How does a binder cover exposed hydrophobic side chains when they lie among acidic residues that need water or a polar partner? That is the problem at this site on the sporulation and cell division regulator protein from Amycolatopsis, which spans a helical surface, a strand and nearby loops.

Target sequence: MPSEPERSGCDRNRFPAKGTEGELPHGHSVHVHRLDFTLRPQWGDTVTIEANLCYDTKDPLAVTLSFLRDGVEPVEWVLGRDLLVGGMALLVGDGDVRIHPGEDDPGLVWFHLEVPPGRVALTGCRRQLISFLDCTTHLVPLGQEAELMQIDASITRIFTEDRDDLPES

The starting design is a 70-residue minibinder: LSRRNYRPTQEDLLEVLRLIRRVAEEEGVGEEGAEAIRRAIKREYPGFQIYKRVLDEAIRKIFRELRRRQ

The predicted pose of the binder on its target:
């Protein structure tokens, strides 16, 4: 198959040819990009690995990276959207996930994932990651995630438990 | 210290909010209480670390409600 790397951009990757996310109603919206990452072992050759980046408005604080593998279940990582946004500009994260732009190549973004007993380093295209994040912010603006998660209602709920003896909860 | 990257449910959120309230009632609604809450969340619900901004917002709101009830 000849090279076709230009299938760029949020719009073209928003609904992959599989049409999986096109079946969901927009009242509960799912946005998916398929991106290539480069696995960068400490020793040995780099490897290209495809991943689906998924944003689901049912969990508006999170992005799921599903690393695709032939004939086996994808490996999934759930990341905070805020963490991914911050990692486009500077070193962010702690413990399990750290993200930062490339120092020598700022068109790359480094992901350091703790996979006990070791660690995995990957890079992705910064522009493509920003394009994905921009699409997610059109669905749910940054800073408005707590309203969608009904944080205020949940806080009210836990304080109402003092006055309501009927539920055993 | 255990840590988890996982997708929280509404039940998980309610349990974390209950933890925040309980620790605030025990340790106070100041900086010392906020630090105790962050330690408790890191220990009991490490997967929620990725939601830090919303957790900080919840702490502030629960502190406000507890102060109002004094």
């Amino acid at each position: 198959m000849p090279s076709e790397p230009e299938r760029s951009g949020c719009d073209r990757n928003r609904f992959p040819a599989k049409g999986t996310e096109g079946e969901l109603p927009h009242g509960h919206s799912v946005h998916v990009h398929r991106l290539d990452f480069t696995l960068r072992p400490q020793w040995g050759d780099t490897v290209t690995i495809e991943a689906n980046l998924c944003y689901d408005t049912k969990d508006p604080l999170a992005v799921t990276l599903s690393f695709l593998r032939d004939g086996v279940e994808p490996v999934e990582w759930v990341l905070g959207r805020d963490l991914l946004v911050g990692g486009m500009a500077l070193l962010v994260g702690d413990g399990d996930v750290r993200i930062h732009p490339g120092e020598d190549d700022p068109g790359l973004v480094w992901f350091h994932l703790e996979v006990p007993p070791g660690r995995v380093a990957l890079t992705g295209c910064r522009r493509q990651l920003i394009s994905f994040l921009d699409c997610t912010t059109h669905l749910v603006p940054l800073g408005q995630e707590a309203e969608l998660m009904q944080i205020d209602a949940s806080i009210t709920r836990i304080f109402t438990e003092d006055r309501d003896d009927l539920p055993e909860s | 210290l255990s840590r988890r990257n996982y997708r929280p449910t509404q039940e998980d959120l309610l349990e974390v909010l209950r933890l925040i309230r309980r620790v605030a009632e025990e340790e106070g609604v100041g900086e010392e209480g906020a630090e105790a809450i962050r330690r408790a969340i890191k220990r009991e619900y490490p997967g929620f670390q990725i939601y830090k901004r919303v957790l900080d917002e919840a702490i502030r709101k629960i502190f406000r409600e507890l102060r109002r009830r004094q």

Its first and third helices lie against target Ile151, Ile155, Ile158 and Phe159, with basic side chains meeting the surrounding carboxylates. Its N-terminal loop and the start of its third helix lie near the target strand that carries Val78.

All structures and outcomes here are computed rather than measured, with each effect inferred from a predicted interface. Each mutant is made from the template, meaning the best design so far, and mutations always refer to the binder.

If T9F and I50V were the only differences from the starting design, would binding remain the same?

No, it is predicted to increase. In the binder's first helix, Thr9 has no steady contact, whereas Phe9 reaches target Leu61, Glu147 and Ile151. In the third helix, Ile50 lies against target Val78, Leu79 and Gly80, and the smaller Val50 keeps only Val78. The pose shifts, so that binder Arg3 bonds to target Glu76 backbone to backbone while binder Arg7 and Gln10 lose polar contacts. Extra nonpolar burial may help, but neither mutation is tested alone. Both are carried forward.

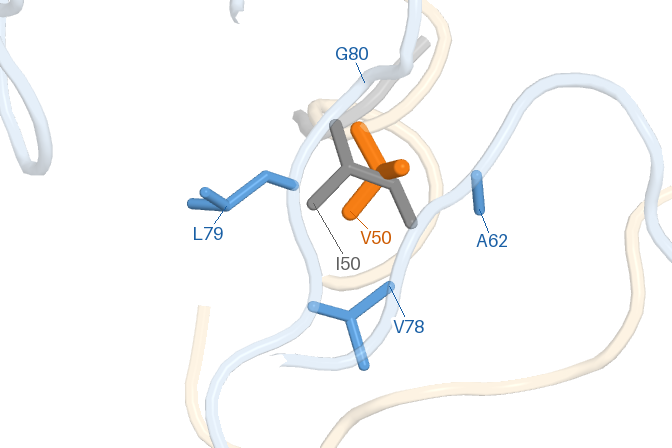
I50V near target Ala62 and Val78 to Gly80, with the old binder laid onto the new pose, the old side chain gray, the new one orange and target residues blue. Here and below, any dashes link polar atoms that lie close in one sampled model; the text goes by what most predictions agree on, which may be fewer bonds.

If we introduced R21K, F48Y and E65R, should we expect the binder to improve?

Yes, improvement is expected. Binder Glu65 touches only target Phe159, while Arg65 adds Ile155 and a hydrogen bond to Thr156. Lys21 retains arginine's packing and its salt bridge to target Asp162, losing a backbone hydrogen bond to Ile158, and Tyr48 just grazes target Asp94. A long cation plausibly suits this acidic helix better than glutamate does, though the credit cannot be divided. All three join the template.

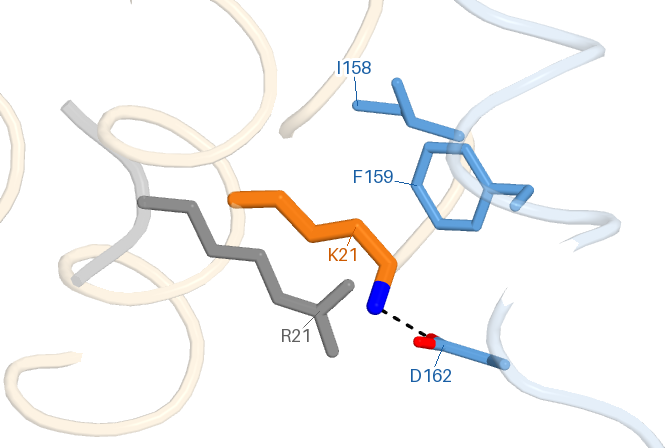
R21K beside target Ile158, Phe159 and Asp162.

Could you help me understand the effect of Q10I on how well the binder recognises the target?

Predicted recognition improves. Binder Gln10 hydrogen-bonds to the backbone of target Lys58 and touches Met149. Ile10 gives up that bond and rests against target Asp59 and Met149. Its compact, branched side chain probably fits this spot at less cost than a flexible amide that must shed water. The mutation is kept.

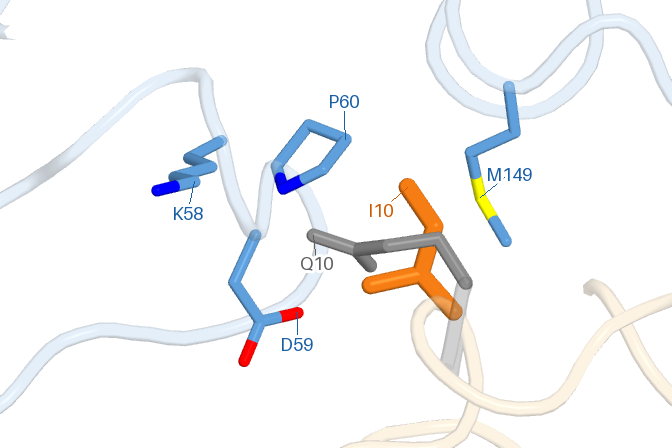
Q10I among target Lys58, Asp59, Pro60 and Met149.

Would V50N be considered an affinity-maturing change?

No, it sharply erodes predicted affinity. Binder Val50 now sits against target Leu61, Ala62 and Gly80. Asn50 leaves the first two and hydrogen-bonds to the backbone of target Val78 and Gly80. The N-terminal pairing also disappears, meaning the backbone bonds from binder Leu1 and Arg3 to target Val78 and Glu76. The short amide's new bonds apparently fail to repay what is lost, and the template keeps valine.

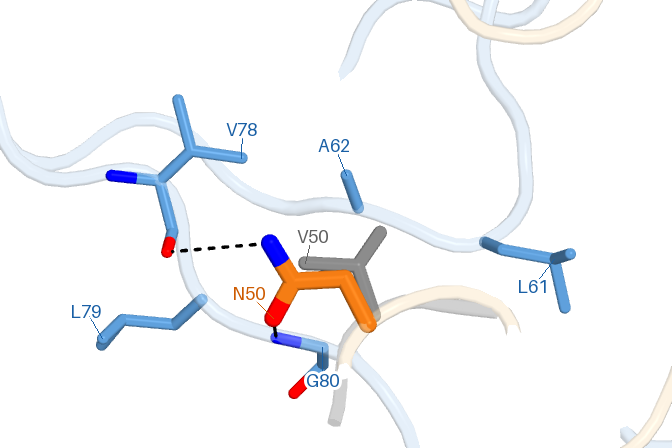
V50N with target Leu61, Ala62 and Val78 to Gly80.

True or false: relative to the template, Y6H, Q49I and Y51R would favor binding.

False; they are predicted to disfavor it strongly. Tyr6 in the binder's loop hydrogen-bonds to target Asp59 and touches Val78, binder Gln49 bonds to target Gly80 and Asp94, and binder Tyr51 brushes target Leu61. None of the replacements holds a steady contact, the pose shifts and the N-terminal pairing breaks. Losing the polar anchors is a likely cause, and the mutant is dropped.

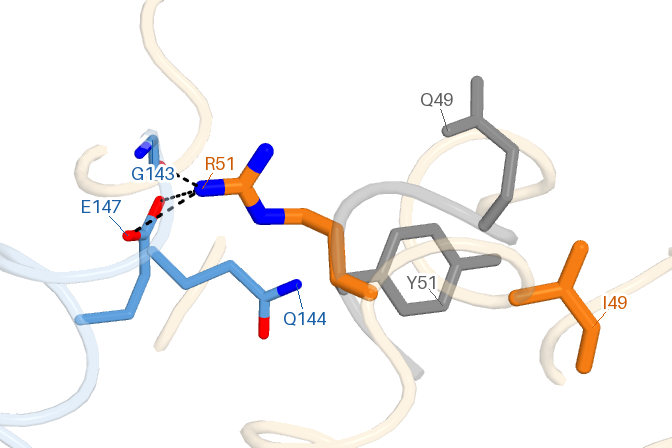
Q49I and Y51R with target Gly143, Gln144 and Glu147, the old binder laid onto the new pose.

Suppose someone swapped in L1S and L13S. Would that be an upgrade for binding?

No, a predicted downgrade. Binder Ser1 keeps the backbone bond to target Val78 and adds a hydrogen bond to Asp96. In the first helix, however, Leu13 leans on target Ile151, and Ser13 has no lasting partner. That lost hydrophobic contact seems the likelier cause, although the pair is not separated. Both leucines stay.

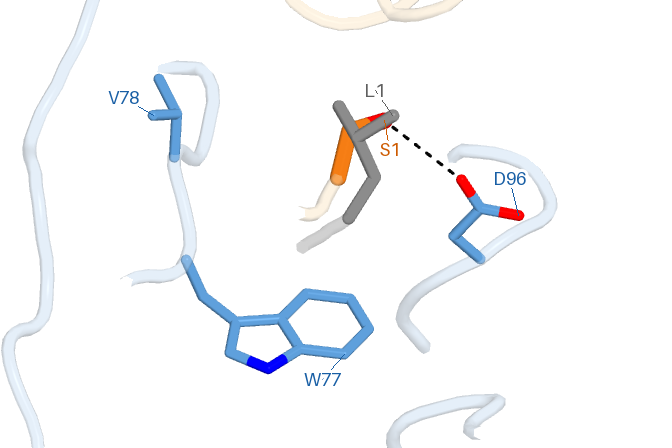
L1S near target Trp77, Val78 and Asp96.

If Y6F, K21V and K61H were the only differences from the template, would binding remain the same?

No, it is predicted to fall steeply. Lacking the hydroxyl, binder Phe6 keeps target Val78 but loses Asp59. Val21 loses the salt bridge to target Asp162 and the contact with Ile158, and binder His61 trades a salt bridge to target Asp152 for a hydrogen bond. The pose also shifts. Each mutation removes or probably weakens an interaction with a carboxylate, which may explain the result, and none is kept.

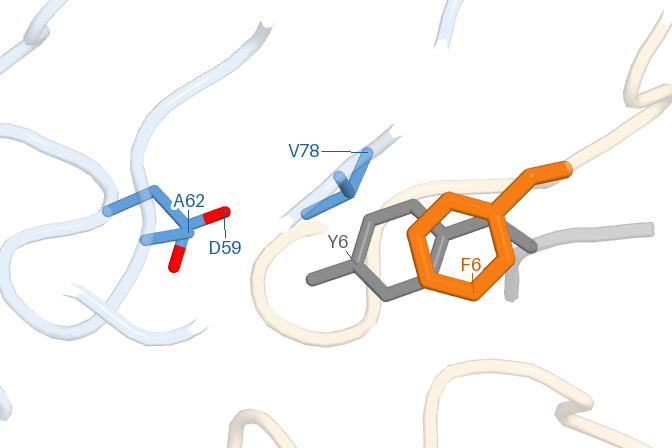
Y6F with target Asp59, Ala62 and Val78.

If we introduced L1E and I62H, should we expect the binder to improve?

No, expect a large decline. In the template, Leu1 pairs with the backbone of target Val78, and binder Ile62 nestles against target Ile155 and Phe159. The mutant cannot be placed reliably, so its contacts are unknown. A polar imidazole may suit that greasy patch poorly, and glutamate may be repelled by the acidic surface. The template stands.

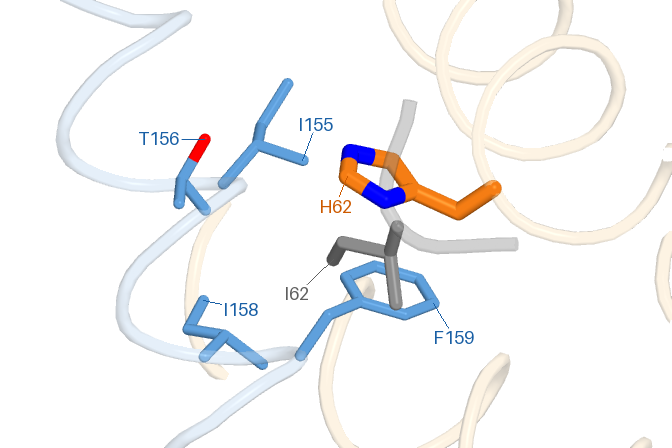
I62H with target Ile155, Thr156, Ile158 and Phe159.

I wonder what R3F, I10W and R65W do to recognition of the target?

Predicted recognition looks essentially the same. Binder Phe3 loses arginine's salt bridge and backbone bond to target Glu76. Trp10 keeps isoleucine's partners while adding target Leu61 and a bond to the Lys58 backbone. Binder Trp65 covers target Ile155, Thr156 and Phe159 without arginine's hydrogen bond. Gains may offset losses, or each change may matter little. The template is unchanged.

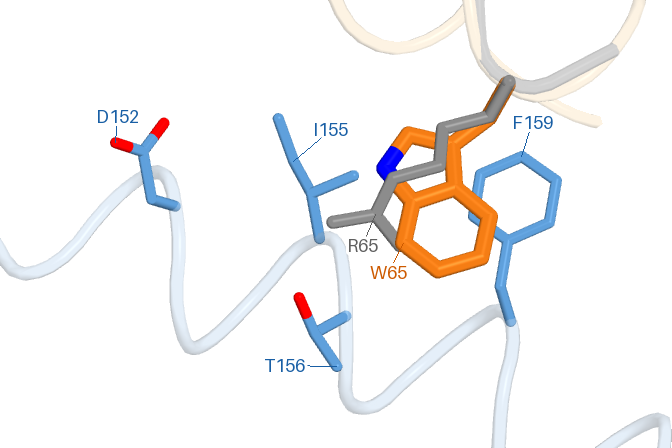
R65W beside target Asp152, Ile155, Thr156 and Phe159.

Would L13F with V50F count as affinity maturation?

No, modelled affinity drops a long way. Binder Phe13 keeps target Ile151 and adds Met149, but Phe50 abandons target Leu61, Ala62 and Gly80 for Asp94. The binder shifts and loses its N-terminal pairing. The ring may be too bulky for valine's niche, though added bulk at position 13 could contribute. Neither mutation is retained.

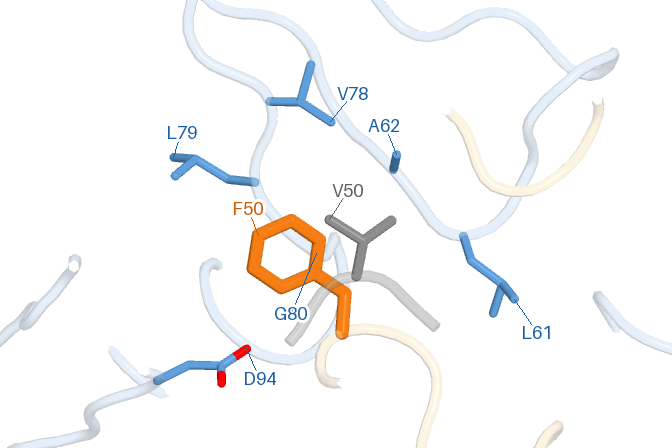
V50F with target Leu61, Ala62, Gly80 and Asp94.

True or false: relative to the template, L66A would favor binding.

False; it strongly disfavors predicted binding. Leu66, late in the binder's third helix, presses against target Phe159, which alanine hardly reaches. The distant N-terminal pairing is lost too. This single mutation suggests that a sizeable nonpolar side chain against that ring helps seat the whole binder, and leucine stays.

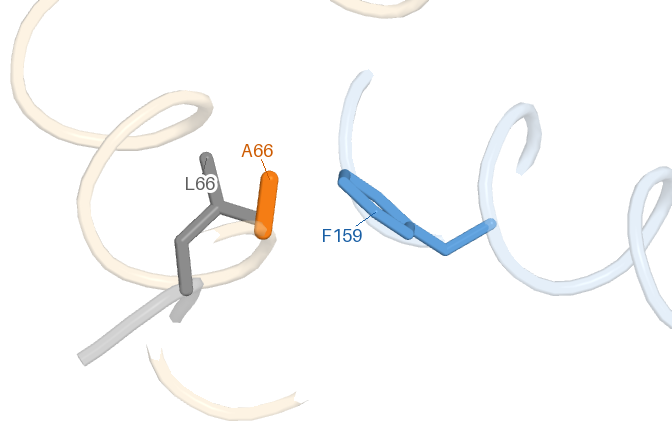
L66A next to target Phe159.

Suppose someone swapped in L17F, R18M and L66E. Would that be an upgrade?

No, a severe downgrade is predicted. In the template, Leu17 fits against target Ser154, Ile155 and Ile158, Arg18 forms a salt bridge with target Glu161, and Leu66 covers target Phe159. No dependable pose emerges for the mutant, which is discarded. Crowding at position 17, a lost charge pair and a carboxylate facing an aromatic ring are all possible causes.

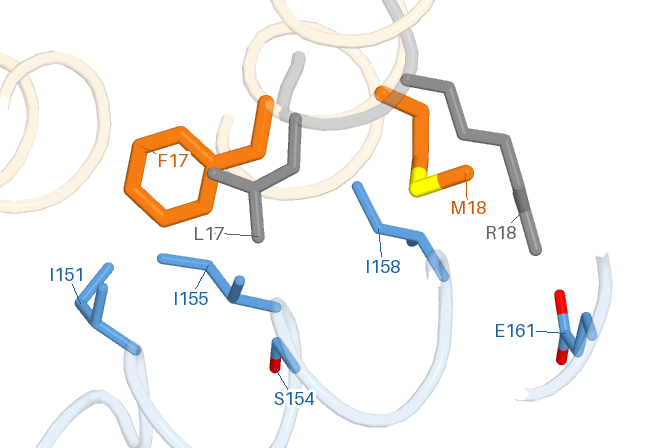
L17F and R18M near target Ser154, Ile155, Ile158 and Glu161, the mutant laid onto the template's pose.

If R18M, Q49W and A58L were the only differences, would binding remain the same?

No, computed binding decreases greatly. Binder Met18 still touches target Ile158 but cannot pair with Glu161, and Trp49 loses the hydrogen bonds to target Gly80 and Asp94. Binder Leu58 reaches target Ile151, where alanine only skims Ile155, while binder Phe9 and Ile10 slip off target Met149. Lost polar bonds and disturbed packing may both count. The template is retained.

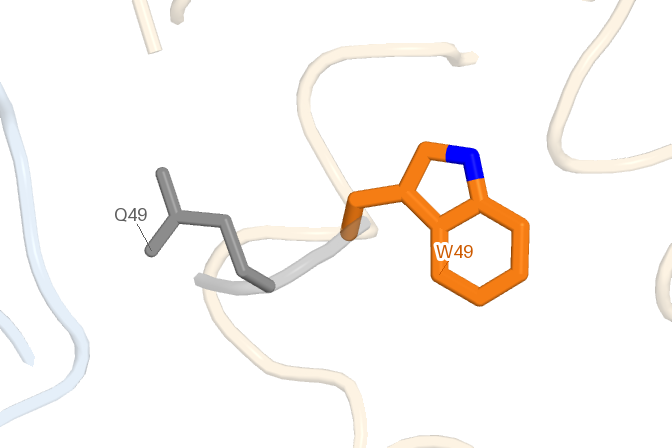
Q49W with the old binder laid onto the new pose and no target residue close enough to draw.

If we introduced L14S, R18H and Q49I, should we expect an improvement?

No, expect a decline. Binder Ser14 loses leucine's contacts with target Ser154 and Arg157. His18 keeps target Ile158 without the Glu161 salt bridge, and Ile49 touches target Asp94 without glutamine's hydrogen bonds. Every position gives something up, so none can be singled out, and none of these mutations goes forward.

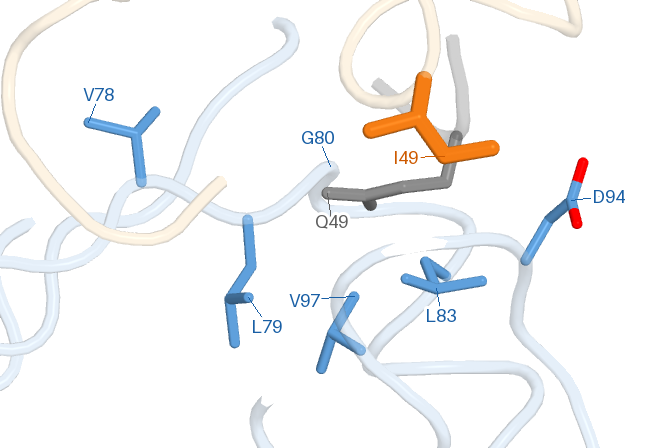
Q49I with target Val78 to Gly80, Leu83, Asp94 and Val97.

Can you explain how E26D affects recognition of the target?

Predicted recognition suffers badly. Neither Glu26 nor Asp26 in the binder's first helix makes a steady target contact, so the contacts do not explain this. Aspartate is less favorable in helices and might disturb the fold, but that is conjecture. Glutamate stays.

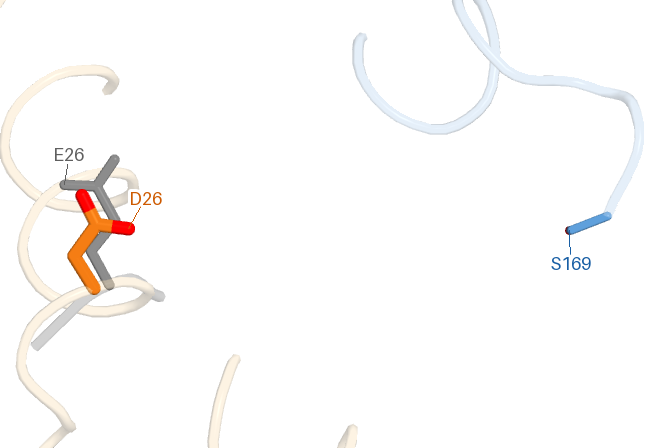
E26D with target Ser169.

Would V50Q be considered an affinity-maturing change?

No, predicted affinity stays flat. Binder Gln50 exchanges valine's contacts with target Leu61 and Ala62 for Leu79 and Leu83, and hydrogen-bonds to the Gly80 backbone. Its extra methylene may allow packing that asparagine cannot reach. The N-terminal pairing vanishes here too, so that loss alone is unlikely to explain the earlier declines. Valine remains in the template.

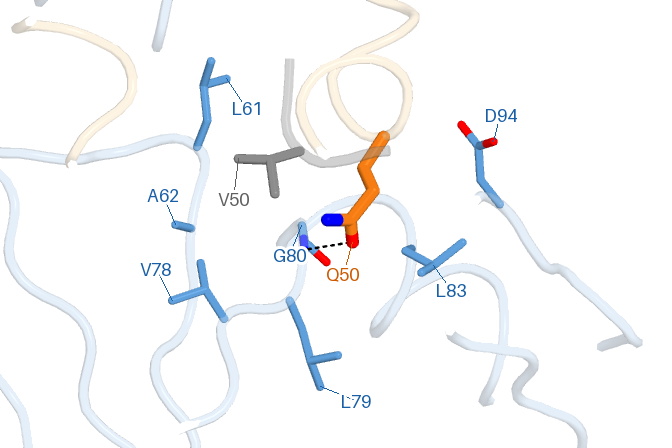
V50Q among target Leu61, Ala62, Leu79, Gly80 and Leu83.

True or false: I10S, Q49P and E57R would favor binding.

False; they are expected to disfavor it heavily. Binder Ser10 trades packing against target Asp59 and Met149 for a bond to the Lys58 backbone. Pro49 loses glutamine's bonds to target Gly80 and Asp94, and Arg57, like glutamate before it, makes only glancing contacts. Lost packing and proline's lack of a hydrogen-bond donor are plausible causes. The mutant is set aside.

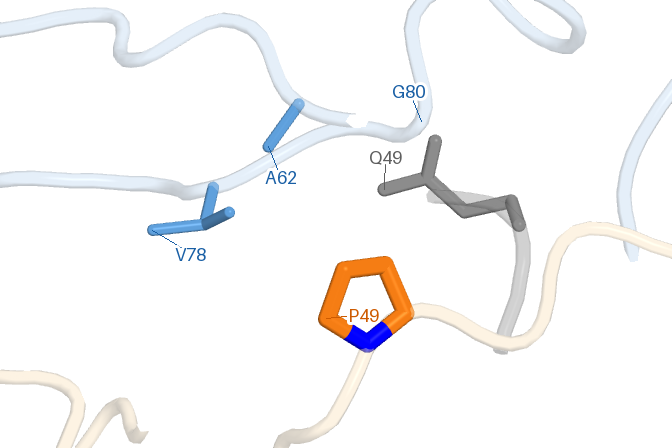
Q49P near target Ala62, Val78 and Gly80, the old binder laid onto the new pose.

The best design overall carries T9F, Q10I, R21K, F48Y, I50V and E65R. Its interface is modelled with confidence, and it is predicted to bind far better than the starting design.

Final sequence: LSRRNYRPFIEDLLEVLRLIKRVAEEEGVGEEGAEAIRRAIKREYPGYQVYKRVLDEAIRKIFRRLRRRQ

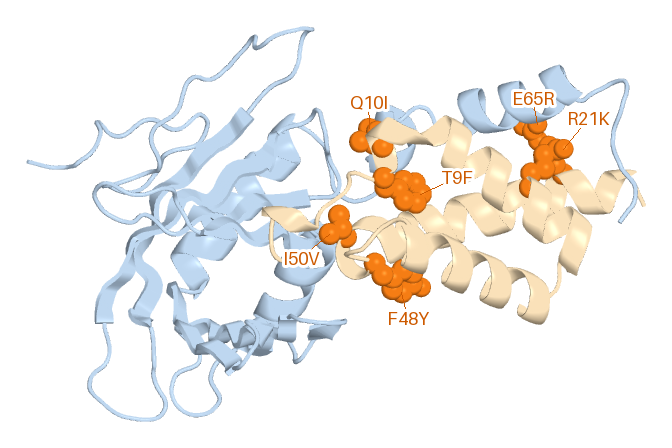
The whole final complex, with the target pale blue, the binder pale orange and side chains that differ from the start as orange spheres.

What, then, does this target want from a binder? The predictions favor an aliphatic face, built from binder Leu13, Leu14, Leu17, Ile62 and Leu66, against the target helix from Ile151 to Phe159, with binder Phe9 and Ile10 on target Met149. Single mutations support Ile10 and Leu66, while the others are judged only in combinations.

Around that face, they favor cations at binder positions 18, 21 and 61, opposite target Glu161, Asp162 and Asp152, and a large side chain such as arginine at binder position 65. Hydrogen bonds from binder Tyr6 to target Asp59, and from binder Gln49 to target Gly80 and Asp94, also appear useful, again on the evidence of grouped mutations. Binder position 50 accepts valine or glutamine, but fares poorly with asparagine and probably phenylalanine.

The predictions argue against shrinking the hydrophobic residues or making them polar, against stripping target carboxylates of their partners along the helix, and against assuming that a conservative change outside the interface, such as E26D, is harmless.